Mutating a minibinder against a putative 5'(3')-deoxyribonucleotidase

The target is a putative 5'(3')-deoxyribonucleotidase from Bacillales.

Target sequence: MKRIAIDMDEVMADTVATHLEWYNRDYHDNLHLTDLHGTTLIQLRPERIREIESYYDKENFFRELKVIEHSQEVIRELSQFYEIFITTAAMEVPASFKAKYEWLLEHFSFLDQMNFVFCGNKSVIHADYLIDDNVKQLDRFRGQGILYTASHNIFETGYVRVNNWHEVREFFVDKERLLDGMDIEREVK

Starting binder sequence: RVTVKYLESGNVRVTITDDEATYVFEFPGTGAPERDQAERIGMQAFDEFWRLRKARRAAKAAQ

The predicted pose of the binder on its target:
Amino acid sequence: MKRIAIDMDEVMADTVATHLEWYNRDYHDNLHLTDLHGTTLIQLRPERIREIESYYDKENFFRELKVIEHSQEVIRELSQFYEIFITTAAMEVPASFKAKYEWLLEHFSFLDQMNFVFCGNKSVIHADYLIDDNVKQLDRFRGQGILYTASHNIFETGYVRVNNWHEVREFFVDKERLLDGMDIEREVK
Amino acid sequence: RVTVKYLESGNVRVTITDDEATYVFEFPGTGAPERDQAERIGMQAFDEFWRLRKARRAAKAAQ
Repeated sequence: MKRIAIDMDEVMADTVATHLEWYNRDYHDNLHLTDLHGTTLIQLRPERIREIESYYDKENFFRELKVIEHSQEVIRELSQFYEIFITTAAMEVPASFKAKYEWLLEHFSFLDQMNFVFCGNKSVIHADYLIDDNVKQLDRFRGQGILYTASHNIFETGYVRVNNWHEVREFFVDKERLLDGMDIEREVK
Repeated sequence: RVTVKYLESGNVRVTITDDEATYVFEFPGTGAPERDQAERIGMQAFDEFWRLRKARRAAKAAQ
């Protein structure tokens, strides 16, 4: 059974939108997700880097993230045919570990918690696929990387890209269907 | 529908047909066992197919 590693932040959990909402609320700014195209909140507001990063130390920030639409349904479906691992690059924000763990238990209770992977460098993960919004993790991954669209990566090229969970489902269904029907021929002569 | 054809040139041609179009890709052969090579090249071709079909659909939706 093949293995799919799935990133939590910005793939399953709506982290950037929540981060932006908290920033706008607290600093009376009116930034939109479109303002983050090709960049990050910290890069756009470098004078507020300490304040912006401090949200990561708040347990309720990660604990209360919204689930990205259709992720639960599609991951449940995929779990019938693949071993699912949830991978999160959490080592730069150790305060997030408990909140992320509890968030996963609440929203993805059908997954095996022994397959949750809190790490920094995802190249150590032995899986066939990685779905991630972070191109640095995809570039170092040994299996097939799949880029999940996020505001900061919209201009990235050279990756297999999925824009939403419907496209994730379509990618795996279409791949299995087409490869199951594969005919192998030889040119005579 | 996917056909993997081993050519006399040493290249491997992958033809993928969906409901709307046919996509043809060619890759160098590797000398690996036929089944393993066909599966790896087939998966590589699928990635290009996915990218091209996605671009085609995006262009169509913008019309």

Every structure and every change in binding described here is computed, not measured.

The first variant combines Thr3→Tyr, Val4→Asn, Ala38→Trp and Arg53→His. In the binder's first strand, Thr3 touches target Glu185, while Val4 touches target Met182 and forms backbone hydrogen bonds with Asp183 and Glu185. In the binder's helix, Ala38 meets target Ile184, and Arg53 forms salt bridges with target Glu170 and Asp174. This variant is predicted to lose much of its affinity. It cannot be placed reliably on the target, so no single mutation can be blamed. The starting sequence remains the working design.

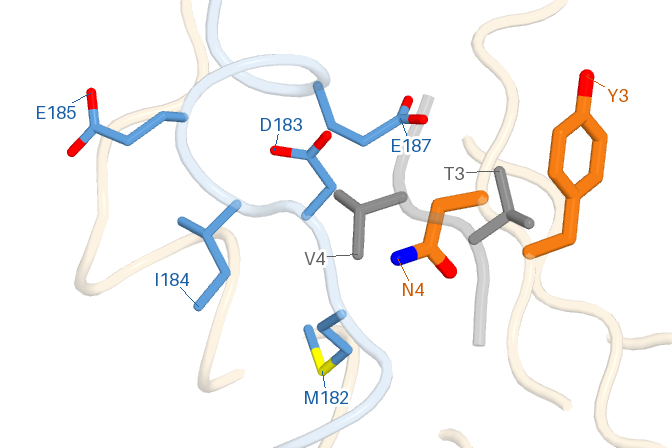
Val4→Asn and Thr3→Tyr near target Met182, Asp183 and Glu185, with old side chains gray, new ones orange and target residues blue. Here and below, any dashes link polar atoms that lie close in one sampled model; a bond that most other predictions lack is treated as absent in the text.

Phe49→Trp changes a binder helix residue that rests against target Leu178. This mutation pushes predicted binding downward and is dropped. The larger ring may fit poorly, but there is no dependable model of the complex to confirm that.

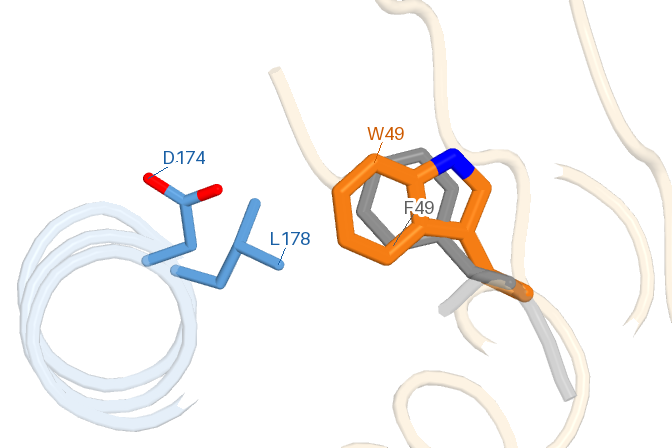
Phe49→Trp beside target Asp174 and Leu178.

Next come Lys5→His, Tyr6→Trp, Leu7→Tyr and Arg57→Phe. The original strand residues lie along target Ile184 to Glu187, and binder Arg57 pairs with target Glu170. With these mutations, predicted binding gets worse, and none is kept. The binder's placement is uncertain, though disturbed strand packing and the removal of positive charges near glutamates are plausible causes.

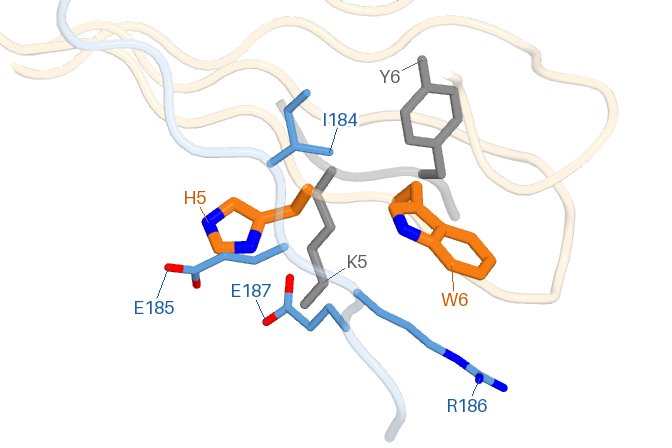
Tyr6→Trp and Lys5→His along target Ile184 to Glu187.

Another variant carries Arg1→Tyr, Lys5→Ile, Phe46→Ser and Phe49→Ile. Binder Arg1 grazes target Leu178, and Lys5 lies against target Glu185 and Glu187. Both phenylalanines contact target Leu178, with Phe46 also reaching target Phe171, Asp174 and Lys175. Against the working design, this set is predicted to make a far poorer binder, and it is discarded. No trustworthy bound structure emerges, but removing both rings may leave the target helix poorly covered.

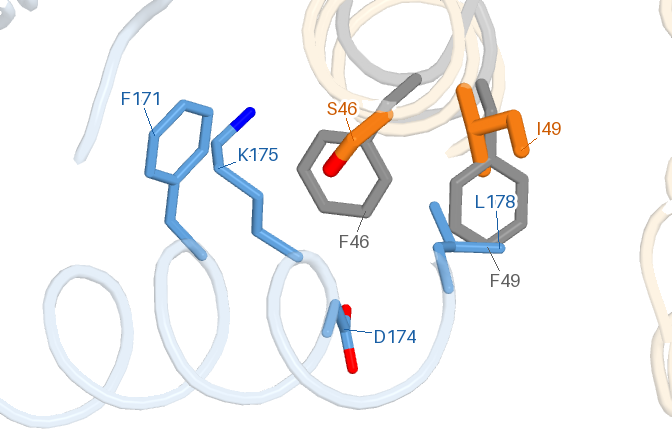
Phe46→Ser and Phe49→Ile facing target Phe171, Asp174, Lys175 and Leu178.

Glu34→Leu and Arg53→Lys alter binder helix residues that form salt bridges, the former with target Arg186 and the latter with target Glu170 and Asp174. Built into the working design, the pair roughly preserves predicted binding and is not adopted. Lys53 keeps its salt bridges, suggesting that either positive side chain can serve. Leu34 now touches target Ile184, while binder Thr3, Lys5 and Tyr6 lose some packing, so gains and losses may cancel.

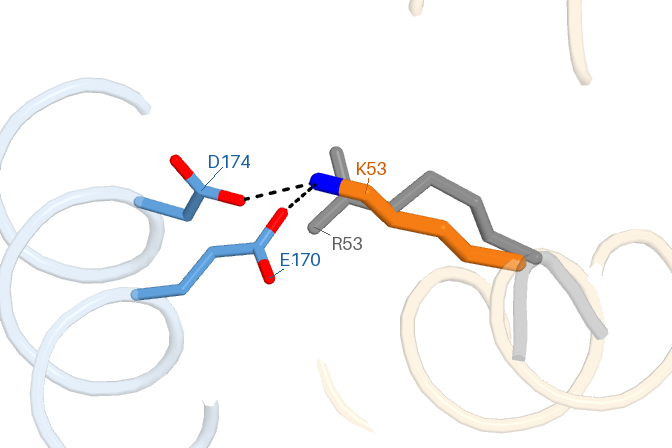
Arg53→Lys opposite target Glu170 and Asp174.

Lys54→Leu replaces a binder helix residue that forms a salt bridge with target Glu167. Placed in the working design, it shifts predicted binding favorably and is carried forward. Leu54 only skims target Arg161, Asn163 and Glu167, and binder Glu34 gains contact with target Ile184. These contacts do not clearly explain the gain.

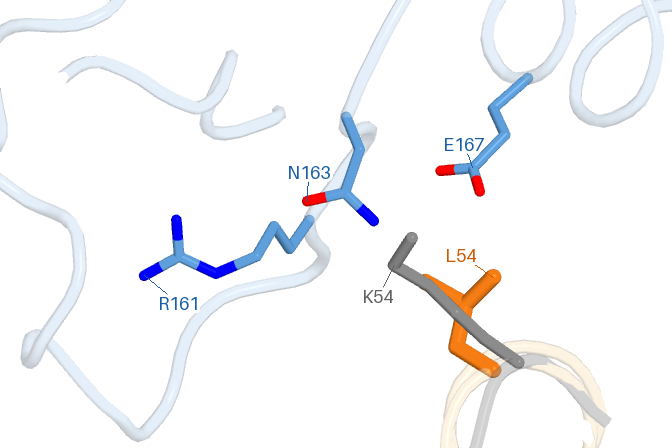
Lys54→Leu near target Arg161, Asn163 and Glu167.

Val2→Met and Tyr6→Phe both fall in the binder's first strand, where Val2 touches target Leu178 and Met182, and Tyr6 touches target Ile184 and Arg186. This variant gains a great deal of predicted affinity and becomes the working design. Met2 additionally reaches target Leu179, Phe6 retains target Ile184 but not Arg186, and both keep their backbone hydrogen bonds. Some contacts elsewhere disappear, including that of binder Val4 with target Met182. The longer, flexible methionine may fill the hydrophobic patch better, although its effect cannot be separated from that of Phe6.

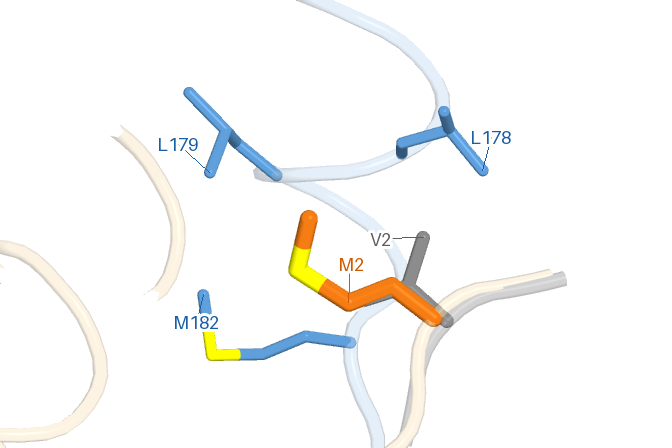
Val2→Met beside target Leu178, Leu179 and Met182.

Trp50→Phe changes a binder helix residue that hydrogen-bonds to the backbone of target Arg161 and nestles among Val162, Glu167, Glu170 and Phe171. The mutation pushes predicted binding downward, so tryptophan stays. Phe50 keeps those packing partners and adds target Val160, but its ring cannot donate the hydrogen bond. That loss, along with the smaller ring, probably contributes.

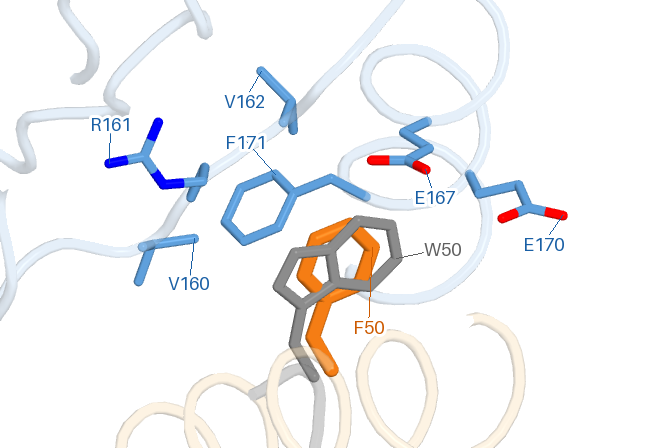
Trp50→Phe among target Val160, Arg161, Val162 and Phe171.

Leu54→Lys restores the binder's original residue where leucine lightly brushes target Arg161, Asn163 and Glu167. With this reversal, predicted binding stays about where it was, and Leu54 is retained. The salt bridge to target Glu167 returns without evident benefit. Leucine's earlier advantage may therefore depend on the surrounding sequence.

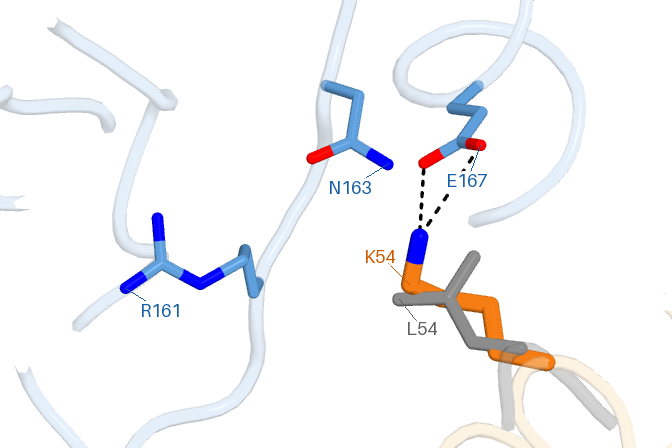
Leu54→Lys near target Arg161, Asn163 and Glu167.

Trp50→Tyr replaces the binder ring that bonds to target Arg161 and lies against Val162, Glu167, Glu170 and Phe171. Compared with the working design, it is predicted to give a far poorer binder and is set aside. Tyr50 touches target Val160 and Phe171 and bonds instead to the backbone of Glu167, while binder Ile16 loses target Leu178. Accommodating the hydroxyl may pull the ring away from packing that phenylalanine preserves.

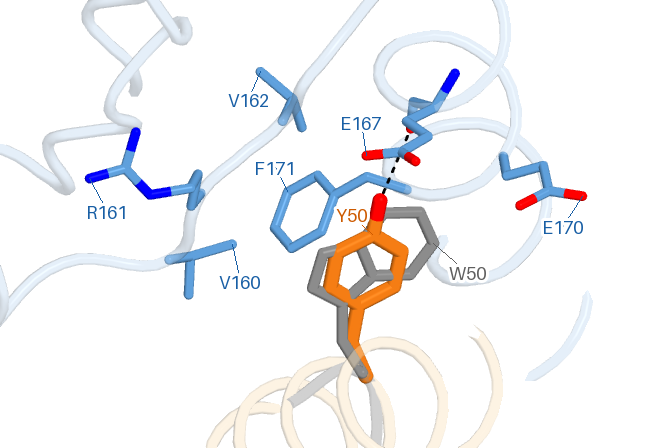
Trp50→Tyr among target Val160, Arg161, Glu167 and Phe171.

Arg1→Gly removes the binder's first side chain, at a position in only glancing contact with target Leu178. Introduced into the working design, it tightens predicted binding and is kept. Gly1 makes only faint contact with target Arg177 and Leu178, so packing offers no explanation. Removing a positive charge near target Arg177 might help.

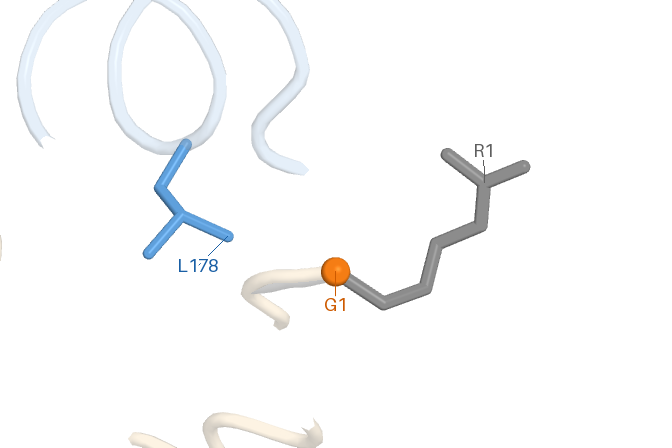
Arg1→Gly near target Leu178.

Leu7→Val, Phe46→Tyr, Leu54→Val and Arg57→Asn arrive together. In the working design, Leu7 touches target Glu187, Phe46 covers the target helix around Phe171 and Leu178, Leu54 now rests on target Glu167, and Arg57 pairs with target Glu170. Together the mutations shift predicted binding unfavorably and are dropped. Tyr46 adds hydrogen bonds to the backbone of target Phe171 and Lys175, but both valines scarcely reach the target, Asn57 has no lasting contact, and binder Phe49 loses target Leu178. These losses may outweigh anything the new bonds provide.

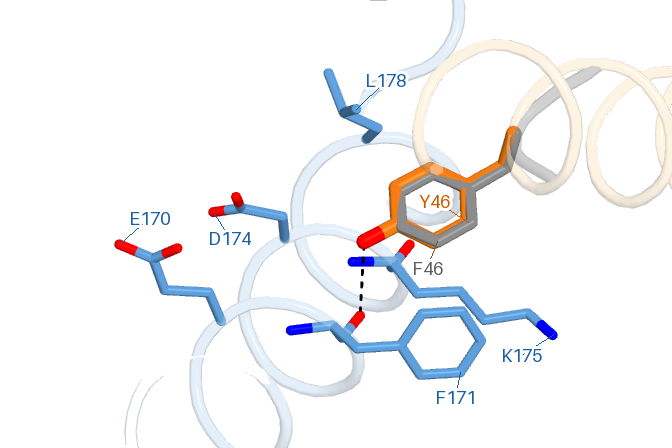
Phe46→Tyr facing target Phe171, Asp174, Lys175 and Leu178.

Gly1→Gln accompanies Trp50→His. Binder Gly1 sits at the fringe of target Arg177 and Leu178, while Trp50 spans the site from target Arg161 to Phe171. The variant loses predicted affinity and is not kept. Gln1 just brushes target Leu178. His50 preserves the hydrogen bond to target Arg161 but keeps only Phe171 as a packing partner. The bond alone thus seems insufficient, though Gln1 may share the blame.

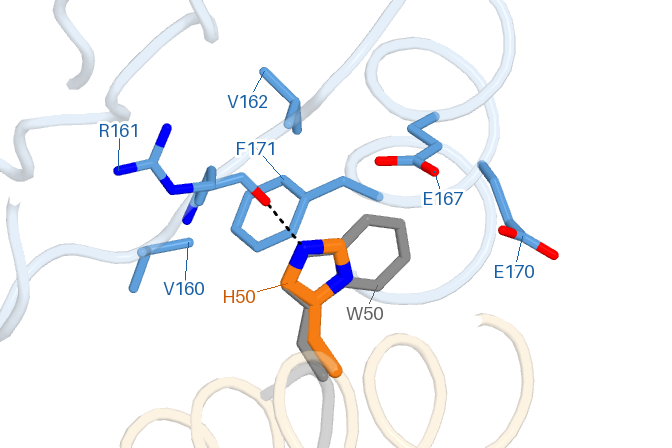
Trp50→His among target Arg161, Val162, Glu167 and Phe171.

The next variant combines Val4→Leu, Leu7→Arg, Met43→Phe and Phe46→Gln. Binder Val4 pairs through its backbone with target Asp183 and Glu185, Leu7 touches target Glu187, Met43 touches target Leu179, and Phe46 lies across target Phe171, Asp174, Lys175 and Leu178. The set pushes predicted binding sharply downward and is rejected. No reliable bound arrangement is found. As with Ser46 earlier, a polar residue replaces the binder's ring, a plausible cause that neither variant isolates.

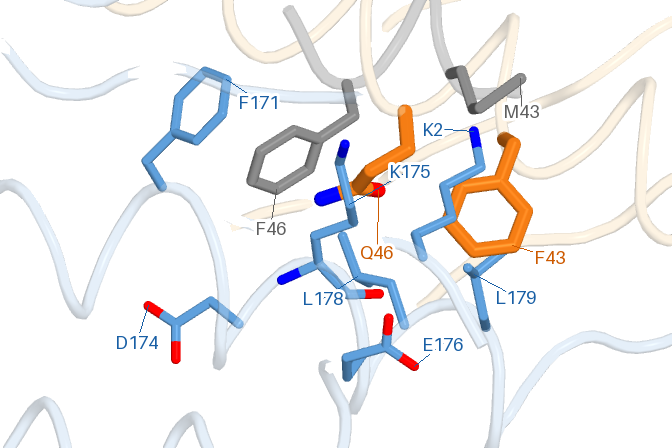
Phe46→Gln and Met43→Phe near target Phe171, Lys175, Leu178 and Leu179.

Val4→Ala, Ile41→Ala, Met43→Ser and Phe49→Tyr form another combination. Binder Val4 bonds to the target strand's backbone, Ile41 has no persistent target contact, and Met43 and Phe49 touch target Leu179 and Leu178, respectively. With these mutations, predicted binding gets better, and all are kept. Ala4 retains the backbone bonds and touches target Met182, while Ser43 hydrogen-bonds to target Lys175. Ala41 still lacks a stable contact, and Tyr49 only grazes target Leu178. Elsewhere, binder Thr3 reaches target Asp183, binder Arg57 gains a salt bridge with target Glu167, and binder Ile16 loses target Leu178. Smaller side chains may let the binder settle differently, but the credit belongs to the group.

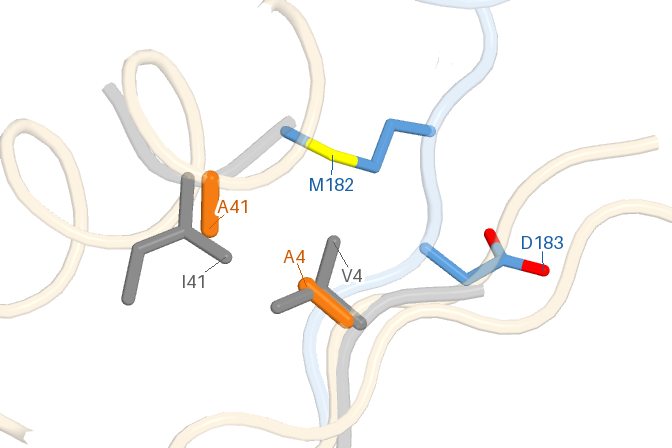
Val4→Ala and Ile41→Ala, shown with target Met182 and Asp183.

This working design is the best overall and is predicted to bind far better than the start. It carries Arg1→Gly, Val2→Met, Val4→Ala, Tyr6→Phe, Ile41→Ala, Met43→Ser, Phe49→Tyr and Lys54→Leu.

Final binder sequence: GMTAKFLESGNVRVTITDDEATYVFEFPGTGAPERDQAERAGSQAFDEYWRLRLARRAAKAAQ

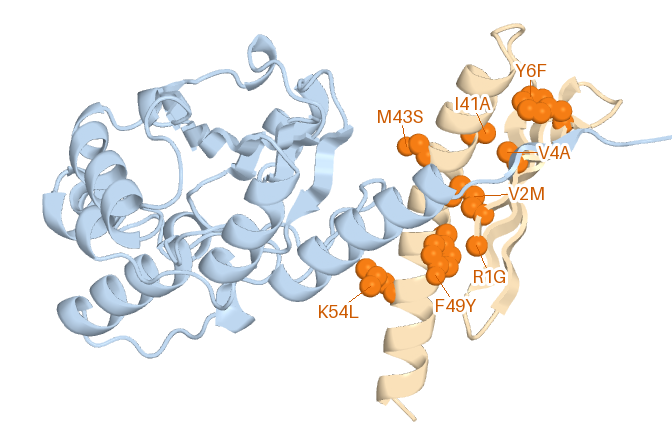
The final complex, with the target pale blue, the binder pale orange and side chains that differ from the start as orange spheres.

The predictions favor a binder whose first strand pairs, through the backbone at positions 2, 4 and 6, with target Asp183, Glu185 and Glu187. Nonpolar side chains suit these positions: Met2, Ala4 and Phe6 together cover target Leu178, Leu179, Met182 and Ile184. At binder position 1, glycine is preferred to arginine.

On the binder's helix, the clearest preference is for Trp50, which combines broad packing with a hydrogen bond to the backbone of target Arg161. The favored design also keeps Phe46 against target Phe171 and Leu178, and positive side chains at positions 53 and 57 facing the acidic patch of target Glu167, Glu170 and Asp174. Binder position 54 needs no salt bridge, and position 43 can be small and polar.

The predictions argue against smaller rings at binder position 50 and tryptophan at 49. Less certainly, because the evidence comes from combined mutations, they also discourage serine or glutamine at 46 and removal of the positive charge at 57.